# Recognition of a Sel1 repeat protein by a helical minibinder

The target is a Sel1 repeat-containing protein from *Candidatus* Amoebophilus asiaticus, possibly a single domain of it. Its binding site is a largely helical surface of aromatic, aliphatic and charged side chains.

Target sequence: MYQYGESVDKDYVKVVGWYQKAAAQGLARAQHNLGILYANGRGINKDEEQAVAWHQKAAEQGNMYAQNNLGDMYHKGWGVEKNDIKALKWYERAASQGDAEVQYNLERMYYNGWG

Starting binder, 64 residues: QKKSSADDEDETEEERRARESGLPDDIEMLMRYDALAIERGDDELLKRASKKLLRVLDEAEKAQ

Computed backbone of the complex, before any changes:
């Protein structure tokens, strides 16, 4: 199933289908990737609320990239009501796992007094 | 100028292609590259990562 009017690679369509199945079975990496797919509208219809829901599931399992993305979504109000307190909590969890990008987002939150 | 011993070892043609493509055989790493490609709009990386991911997934499924 396609949107945006362009031909989508057959391999990519199969990969999206696999992510949907694996995410439903609880694989955190697949849940994170499905969240990214929904946020960007690549291979499935863009849906920021679904992106938050899948990122939330992956973040609760400790996936640091999903935790960082969920922080961004709360900070910007993408698919959820903007909430810098929640954004900070998710950034802090991701940062405890050593991601430099996440460390940068934390420093920005503290420097500007957000959260 | 490389110091990696991997470039000096006898490897299969398939292993060399995987190394030269910069994509690992690890399913979790392939999913990470897939995600990065989507976020950055890198359609070439996305095509390569998705294709390799499907091949590795198919091989893993048949090994069961």
């Amino acid at each position: 199933m396609y949107q945006y009017g362009e031909s989508v690679d057959k391999d990519y369509v199969k990969v999206v289908g696999w992510y949907q199945k694996a995410a439903a079975q609880g694989l955190a990496r697949a849940q994170h990737n499905l969240g990214i797919l929904y946020a960007n509208g690549r291979g499935i219809n863009k849906d920021e609320e679904q992106a938050v829901a899948w990122h939330q599931k992956a973040a609760e399992q400790g996936n640091m990239y999903a935790q960082n993305n969920l922080g961004d979504m709360y900070h910007k109000g993408w698919g959820v009501e903007k909430n810098d307190i929640k954004a900070l909590k998710w950034y802090e969890r991701a940062a405890s796992q050593g991601d430099a990008e996440v460390q940068y987002n934390l420093e920005r939150m503290y420097y500007n007094g957000w959260g | 100028q490389k110091k990696s011993s991997a470039d000096d070892e006898d490897e299969t043609e398939e292993e060399r292609r995987a190394r030269e493509s910069g994509l690992p055989d690890d399913i979790e790493m392939l999913m990470r590259y897939d995600a990065l490609a989507i976020e950055r709009g890198d359609d070439e990386l996305l095509k390569r990562a998705s294709k390799k991911l499907l091949r590795v997934l198919d091989e893993a499924e048949k090994a069961q």

The binder met the site with two helices. Its helix 2 lay against the target's Tyr19, Arg29, Ile36 and Arg42, while helix 3 reached Tyr12, Val15 and Trp18. All structures, and all verdicts on whether binding rose, fell or held steady, came from computation rather than measurement. Each round mutated the best design so far and was compared with it.

## Round 1: R32W

R32W was predicted to be tolerated, with no clear gain, and was not kept. In helix 2, the binder's Arg32 had touched the target's Tyr65 but sat near the like charge of its Arg29. Tryptophan removed that pairing and packed against the target's Tyr65 and Leu106. The contacts did not explain why this brought no benefit.

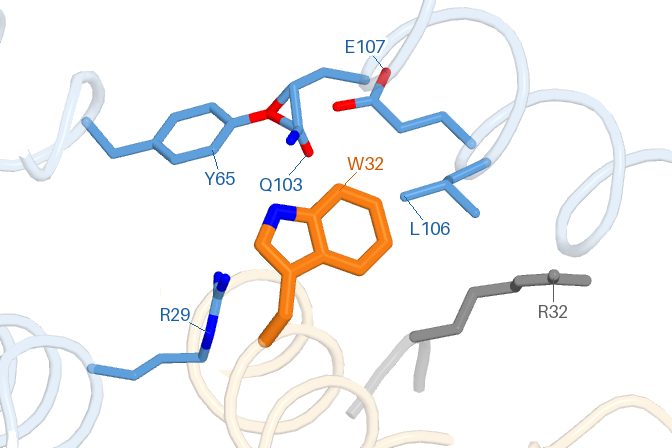
R32W near the target's Arg29, Tyr65 and Leu106, with the old side chain gray, the new one orange and target residues blue. Throughout, dashed lines are the polar contacts of just the one model drawn; the text counts only contacts that most of the models share.

## Round 2: L54P

L54P scored far below the starting design and gave no reliable binding pose. The binder's Leu54, in helix 3, had rested against the target's Asp11, Lys14 and Val15. Proline lacks a backbone amide hydrogen, so it probably disturbed the helix as well as the packing.

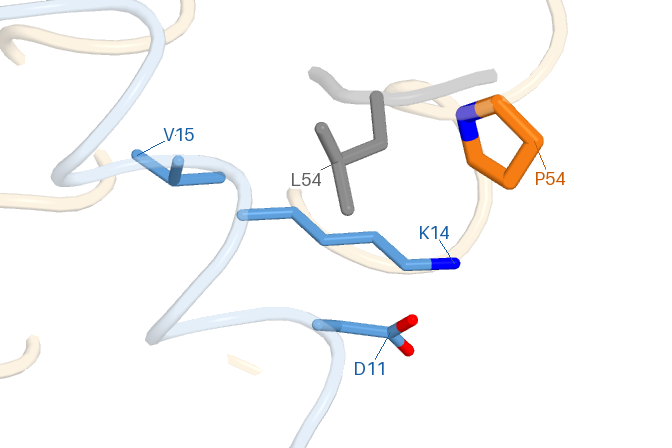
L54P laid onto the earlier pose, beside the target's Asp11, Lys14 and Val15.

## Round 3: I38E

Predicted affinity was far lower with I38E, and the complex could not be modelled with confidence. The binder's Ile38, in helix 2, had packed against the target's Ile36, Leu37, Asn40 and Arg42. In this design, a carboxylate apparently could not make up for the lost hydrophobic contact.

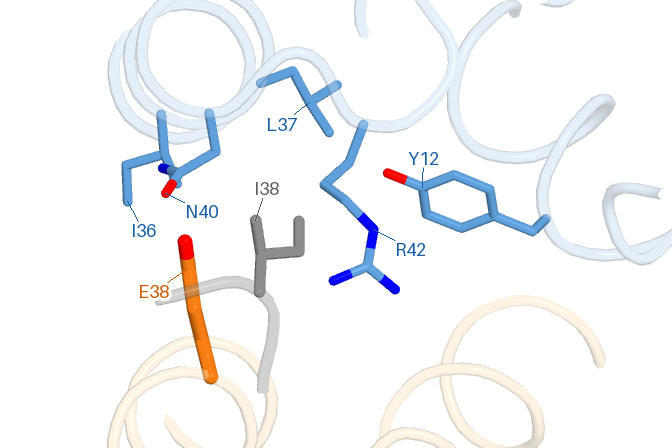
I38E laid onto the earlier pose, among the target's Ile36, Leu37, Asn40 and Arg42.

## Round 4: E28V+K47R

E28V+K47R was predicted to be very damaging, leaving the binder's placement uncertain. Its Glu28, in helix 2, had formed a salt bridge with the target's Arg29, and its Lys47, in helix 3, had touched the target's Asp9. Valine cannot form that bridge, whereas arginine preserves lysine's charge. E28V was thus the likelier cause, though neither mutation was tested alone.

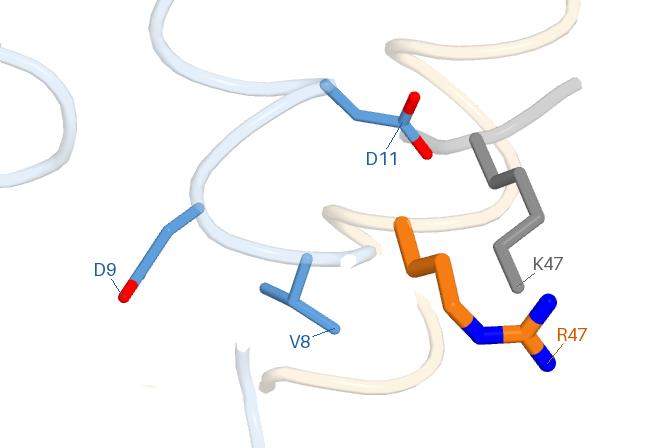
K47R near the target's Val8, Asp9 and Asp11.

## Round 5: L53Q

L53Q scored far below the starting design, without a dependable pose. The binder's Leu53 had packed from helix 3 against the target's Tyr19. A polar amide was probably a poor substitute beside that aromatic ring.

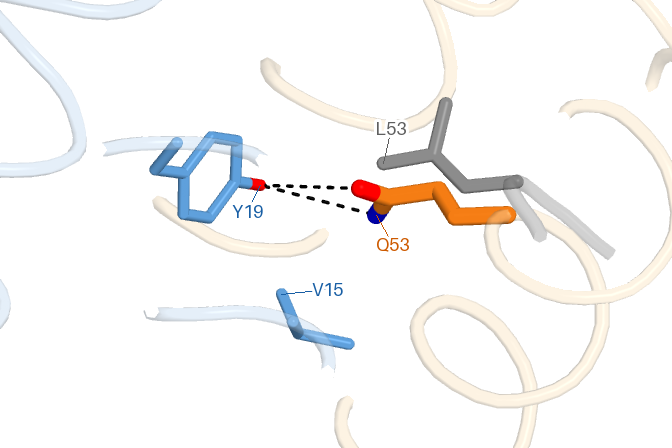
L53Q beside the target's Val15 and Tyr19.

## Round 6: D34M

With D34M, predicted affinity was much lower and no convincing complex emerged. The binder's Asp34, in helix 2, had both touched and hydrogen-bonded to the target's Tyr19. Methionine can pack but hydrogen-bonds poorly, suggesting that the polar link mattered.

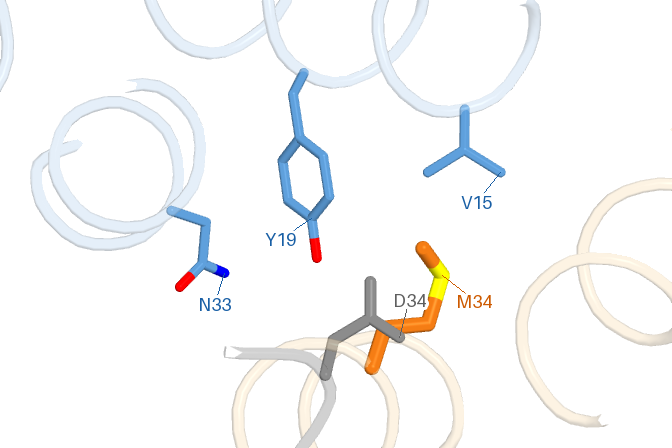
D34M near the target's Val15, Tyr19 and Asn33.

## Round 7: L53K

L53K was predicted to be severely damaging and yielded no trustworthy pose. It put a charge where the binder's leucine had met the target's Tyr19. Together with L53Q, this pointed to a need for a nonpolar side chain.

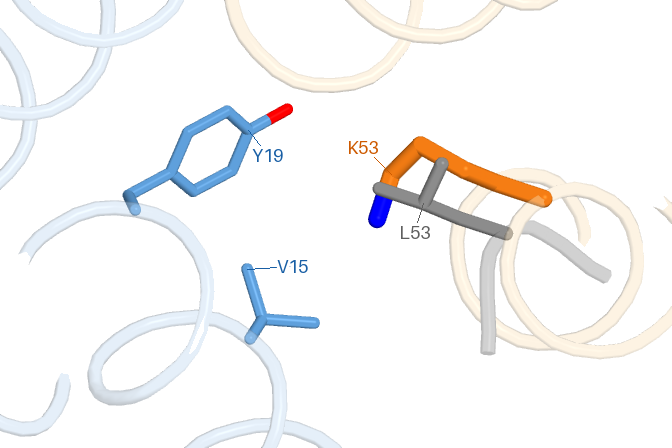
L53K beside the target's Val15 and Tyr19.

## Round 8: G41D

G41D scored about level with the starting design, which remained the best design so far. The binder's Gly41, in the loop between helices 2 and 3, had only grazed the target's Arg42. Aspartate formed a salt bridge with that arginine, and the pose shifted. Exposed ion pairs compete with water, which may have limited the return.

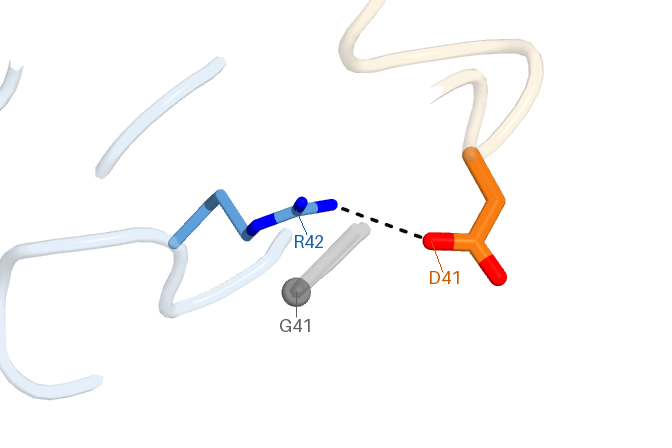
G41D beside the target's Arg42, with the old binder laid onto the new pose.

## Round 9: L57R

Predicted affinity was lower for L57R, and its pose was unreliable. The binder's Leu57, in helix 3, had lain against the target's Trp18. Arginine can stack on an indole ring, but an aliphatic side chain seemed to suit this spot better.

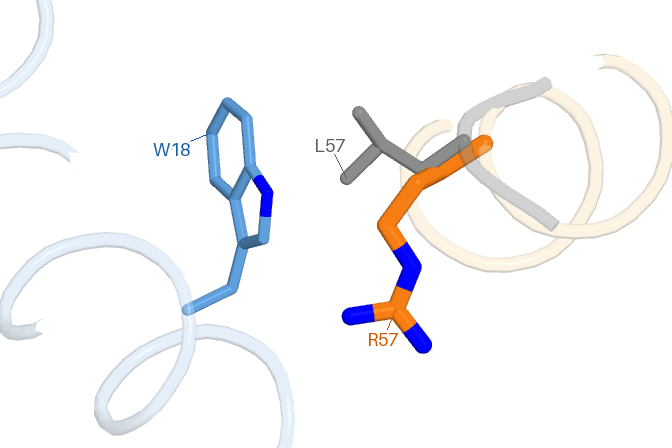
L57R next to the target's Trp18.

## Round 10: L46V

L46V scored above the starting design and became the best design so far. In helix 3, the binder's Leu46 had packed against the target's Tyr12; valine touched both Tyr12 and Arg42. The pose shifted, adding a hydrogen bond from the binder's Asp34 to the target's Tyr12 and a salt bridge from the binder's Lys51 to the target's Asp11. The binder's Ile38 lost contact with the target's Leu37. The shorter side chain may have let the helices settle more favorably.

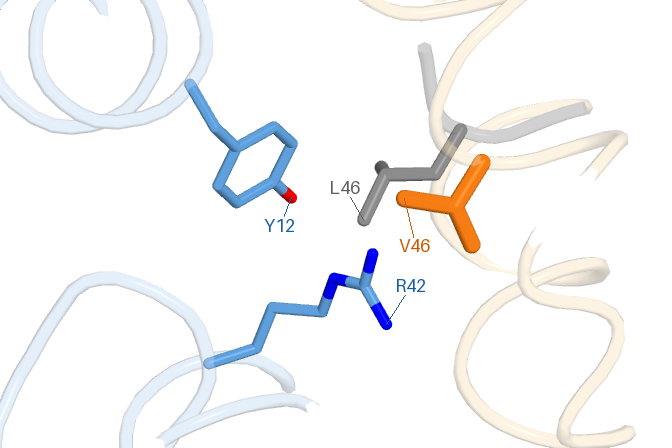
L46V with the target's Tyr12 and Arg42.

## Round 11: E28K+A35D

E28K+A35D was predicted to be highly damaging relative to the L46V design, and no credible pose was found. Lysine reversed the charge of the binder's Glu28, the salt-bridge partner of the target's Arg29. Aspartate added bulk and charge where Ala35, also in helix 2, had brushed the target's His32, Asn33 and Ile36. Either could have been responsible.

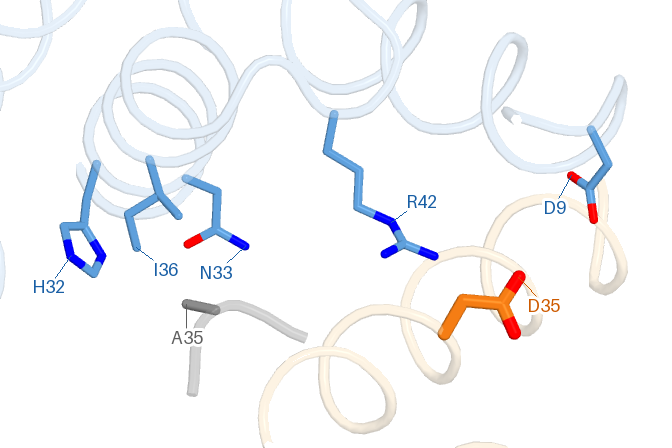
A35D laid onto the earlier pose, near the target's His32, Asn33 and Ile36.

## Round 12: D34H

D34H was predicted to be advantageous and was carried forward with L46V. The binder's Asp34 had hydrogen-bonded to the target's Tyr12 and Tyr19. Histidine kept the bond to Tyr19 and packed against both tyrosines. As the pose shifted, the binder's Met31, Ser50 and Leu53 gained contacts with the target's Ala30, Asp11 and Val15, respectively. Unlike methionine, the imidazole offered both packing and a good hydrogen bond, a plausible source of the gain.

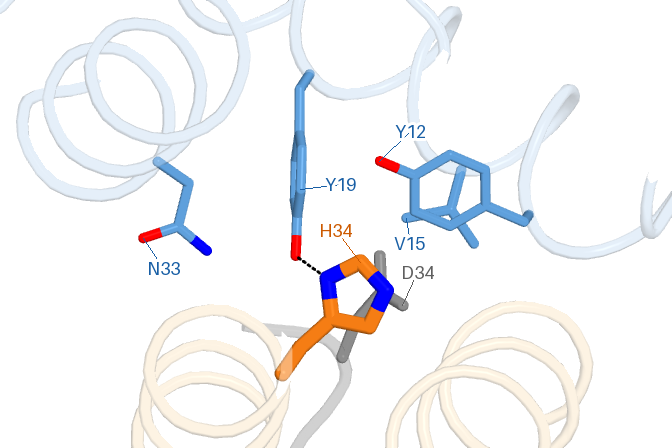
D34H with the target's Tyr12, Val15 and Tyr19.

## Round 13: H34R+L54K

H34R+L54K scored far below the L46V+D34H design, with no well-defined pose. Arginine replaced the binder's compact ring beside the target's Tyr12 and Tyr19. Lysine replaced the leucine touching the target's Asp11, Lys14 and Val15, possibly repelling Lys14. Their separate effects were unresolved.

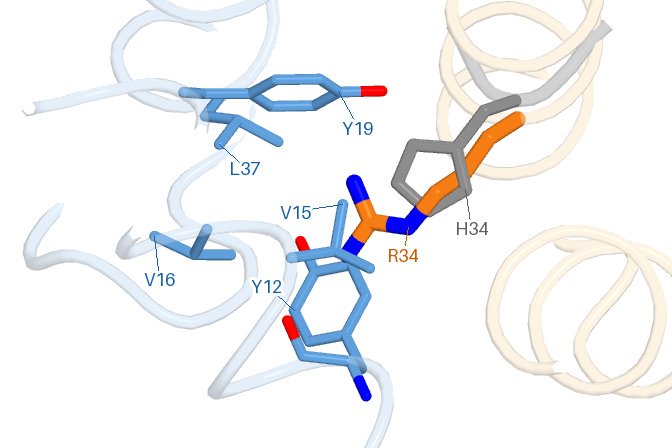
H34R laid onto the earlier pose, near the target's Tyr12, Tyr19 and Leu37.

## Round 14: S50K

S50K gave a far lower predicted affinity. The binder's Ser50, in helix 3, had touched the target's Asp11 and Tyr12. Lysine also reached Val15, and the binder's Glu39 gained a hydrogen bond to the target's Asn69. However, the binder's Val46, Lys51 and Leu53 lost their packing against the target's Tyr12, Asp11 and Val15, respectively. The long side chain probably wedged helix 3 away.

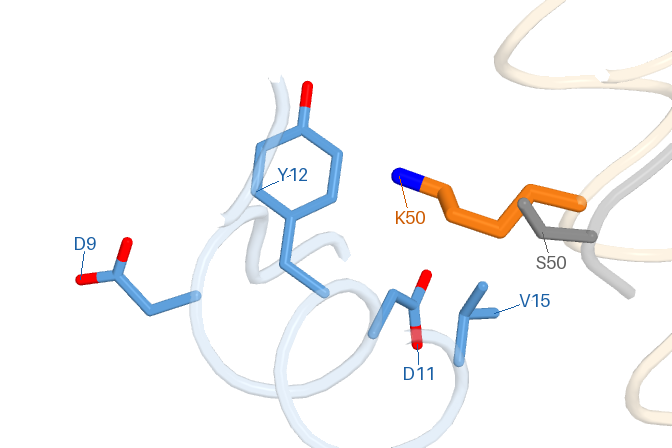
S50K among the target's Asp11, Tyr12 and Val15.

## Round 15: V46Y

V46Y scored below the best design so far. Tyrosine retained valine's contacts with the target's Tyr12 and Arg42 and added Leu37. Yet the pose moved, separating the binder's His34 from the target's Tyr12 and loosening the binder's Ser50 and Lys51 from the target's Asp11. As in round 10, the smaller side chain appeared to fit better.

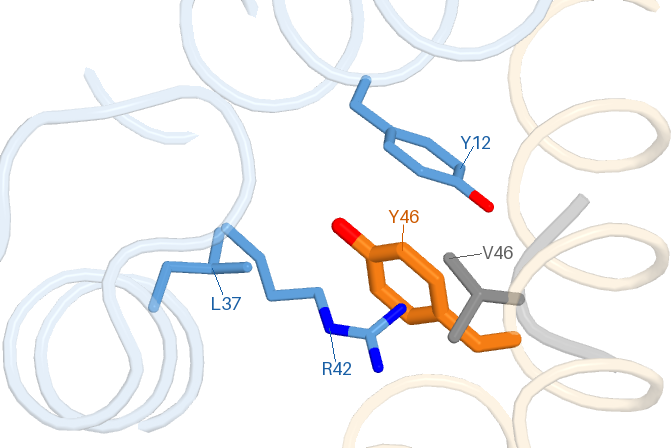
V46Y among the target's Tyr12, Leu37 and Arg42.

## Round 16: I38E+L57I

Predicted affinity was higher with I38E+L57I, and both mutations were kept. The binder's Ile38 had packed against the target's Tyr12, Ile36, Asn40 and Arg42. Glutamate packed against Ile36, Leu37 and Arg42, hydrogen-bonded to Asn40 and formed a salt bridge with Arg42. The binder's Ile57 preserved leucine's contact with the target's Trp18.

In the shifted pose, the binder's His34 exchanged the target's Tyr12 for Leu37, and the binder's Glu39 hydrogen-bonded to the target's Asn69. Packing by the binder's Ser50 and Lys51 against the target's Asp11 was lost. I38E had fared badly alone in round 3, so L46V, D34H or L57I may have allowed the carboxylate to reach its partners. Neither new mutation could be credited separately.

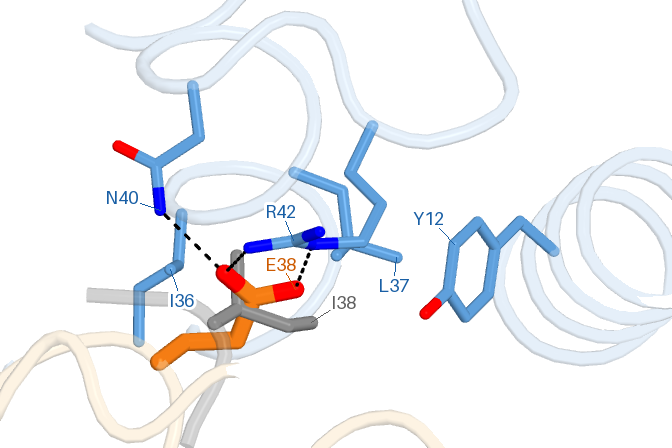
I38E among the target's Ile36, Leu37, Asn40 and Arg42.

## The final design

The best design overall carried D34H+I38E+L46V+L57I. It scored far above the start, with a confidently predicted interface.

Final binder: QKKSSADDEDETEEERRARESGLPDDIEMLMRYHALAEERGDDELVKRASKKLLRVIDEAEKAQ

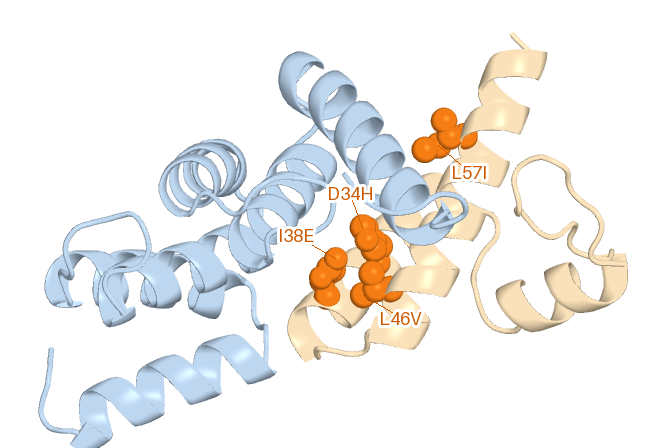
The final complex, with the target pale blue, the binder pale orange and the mutated side chains as orange spheres.

## What the target wants from a binder

The predictions favored aliphatic side chains at binder positions 53, 54 and 57, against the target's Tyr19, Val15 and Trp18. The binder's Met31, never varied, also packed against Trp18 and Tyr19. Position 34 did best with histidine, which both packed against and hydrogen-bonded to the target's Tyr19. Small residues were preferred beside the target's Tyr12: valine at binder position 46 and serine at 50.

Salt bridges joined the binder's Glu28 to the target's Arg29, its Glu38 and Asp43 to Arg42, and its Lys51 to Asp11. Glu28 appeared worth keeping, though it was changed only in double mutants, and Glu38 was favored only alongside the other retained mutations. The predictions argued against proline at 54, polar or charged groups at 53, arginine at 57, methionine at 34, and bulk at 46 or 50.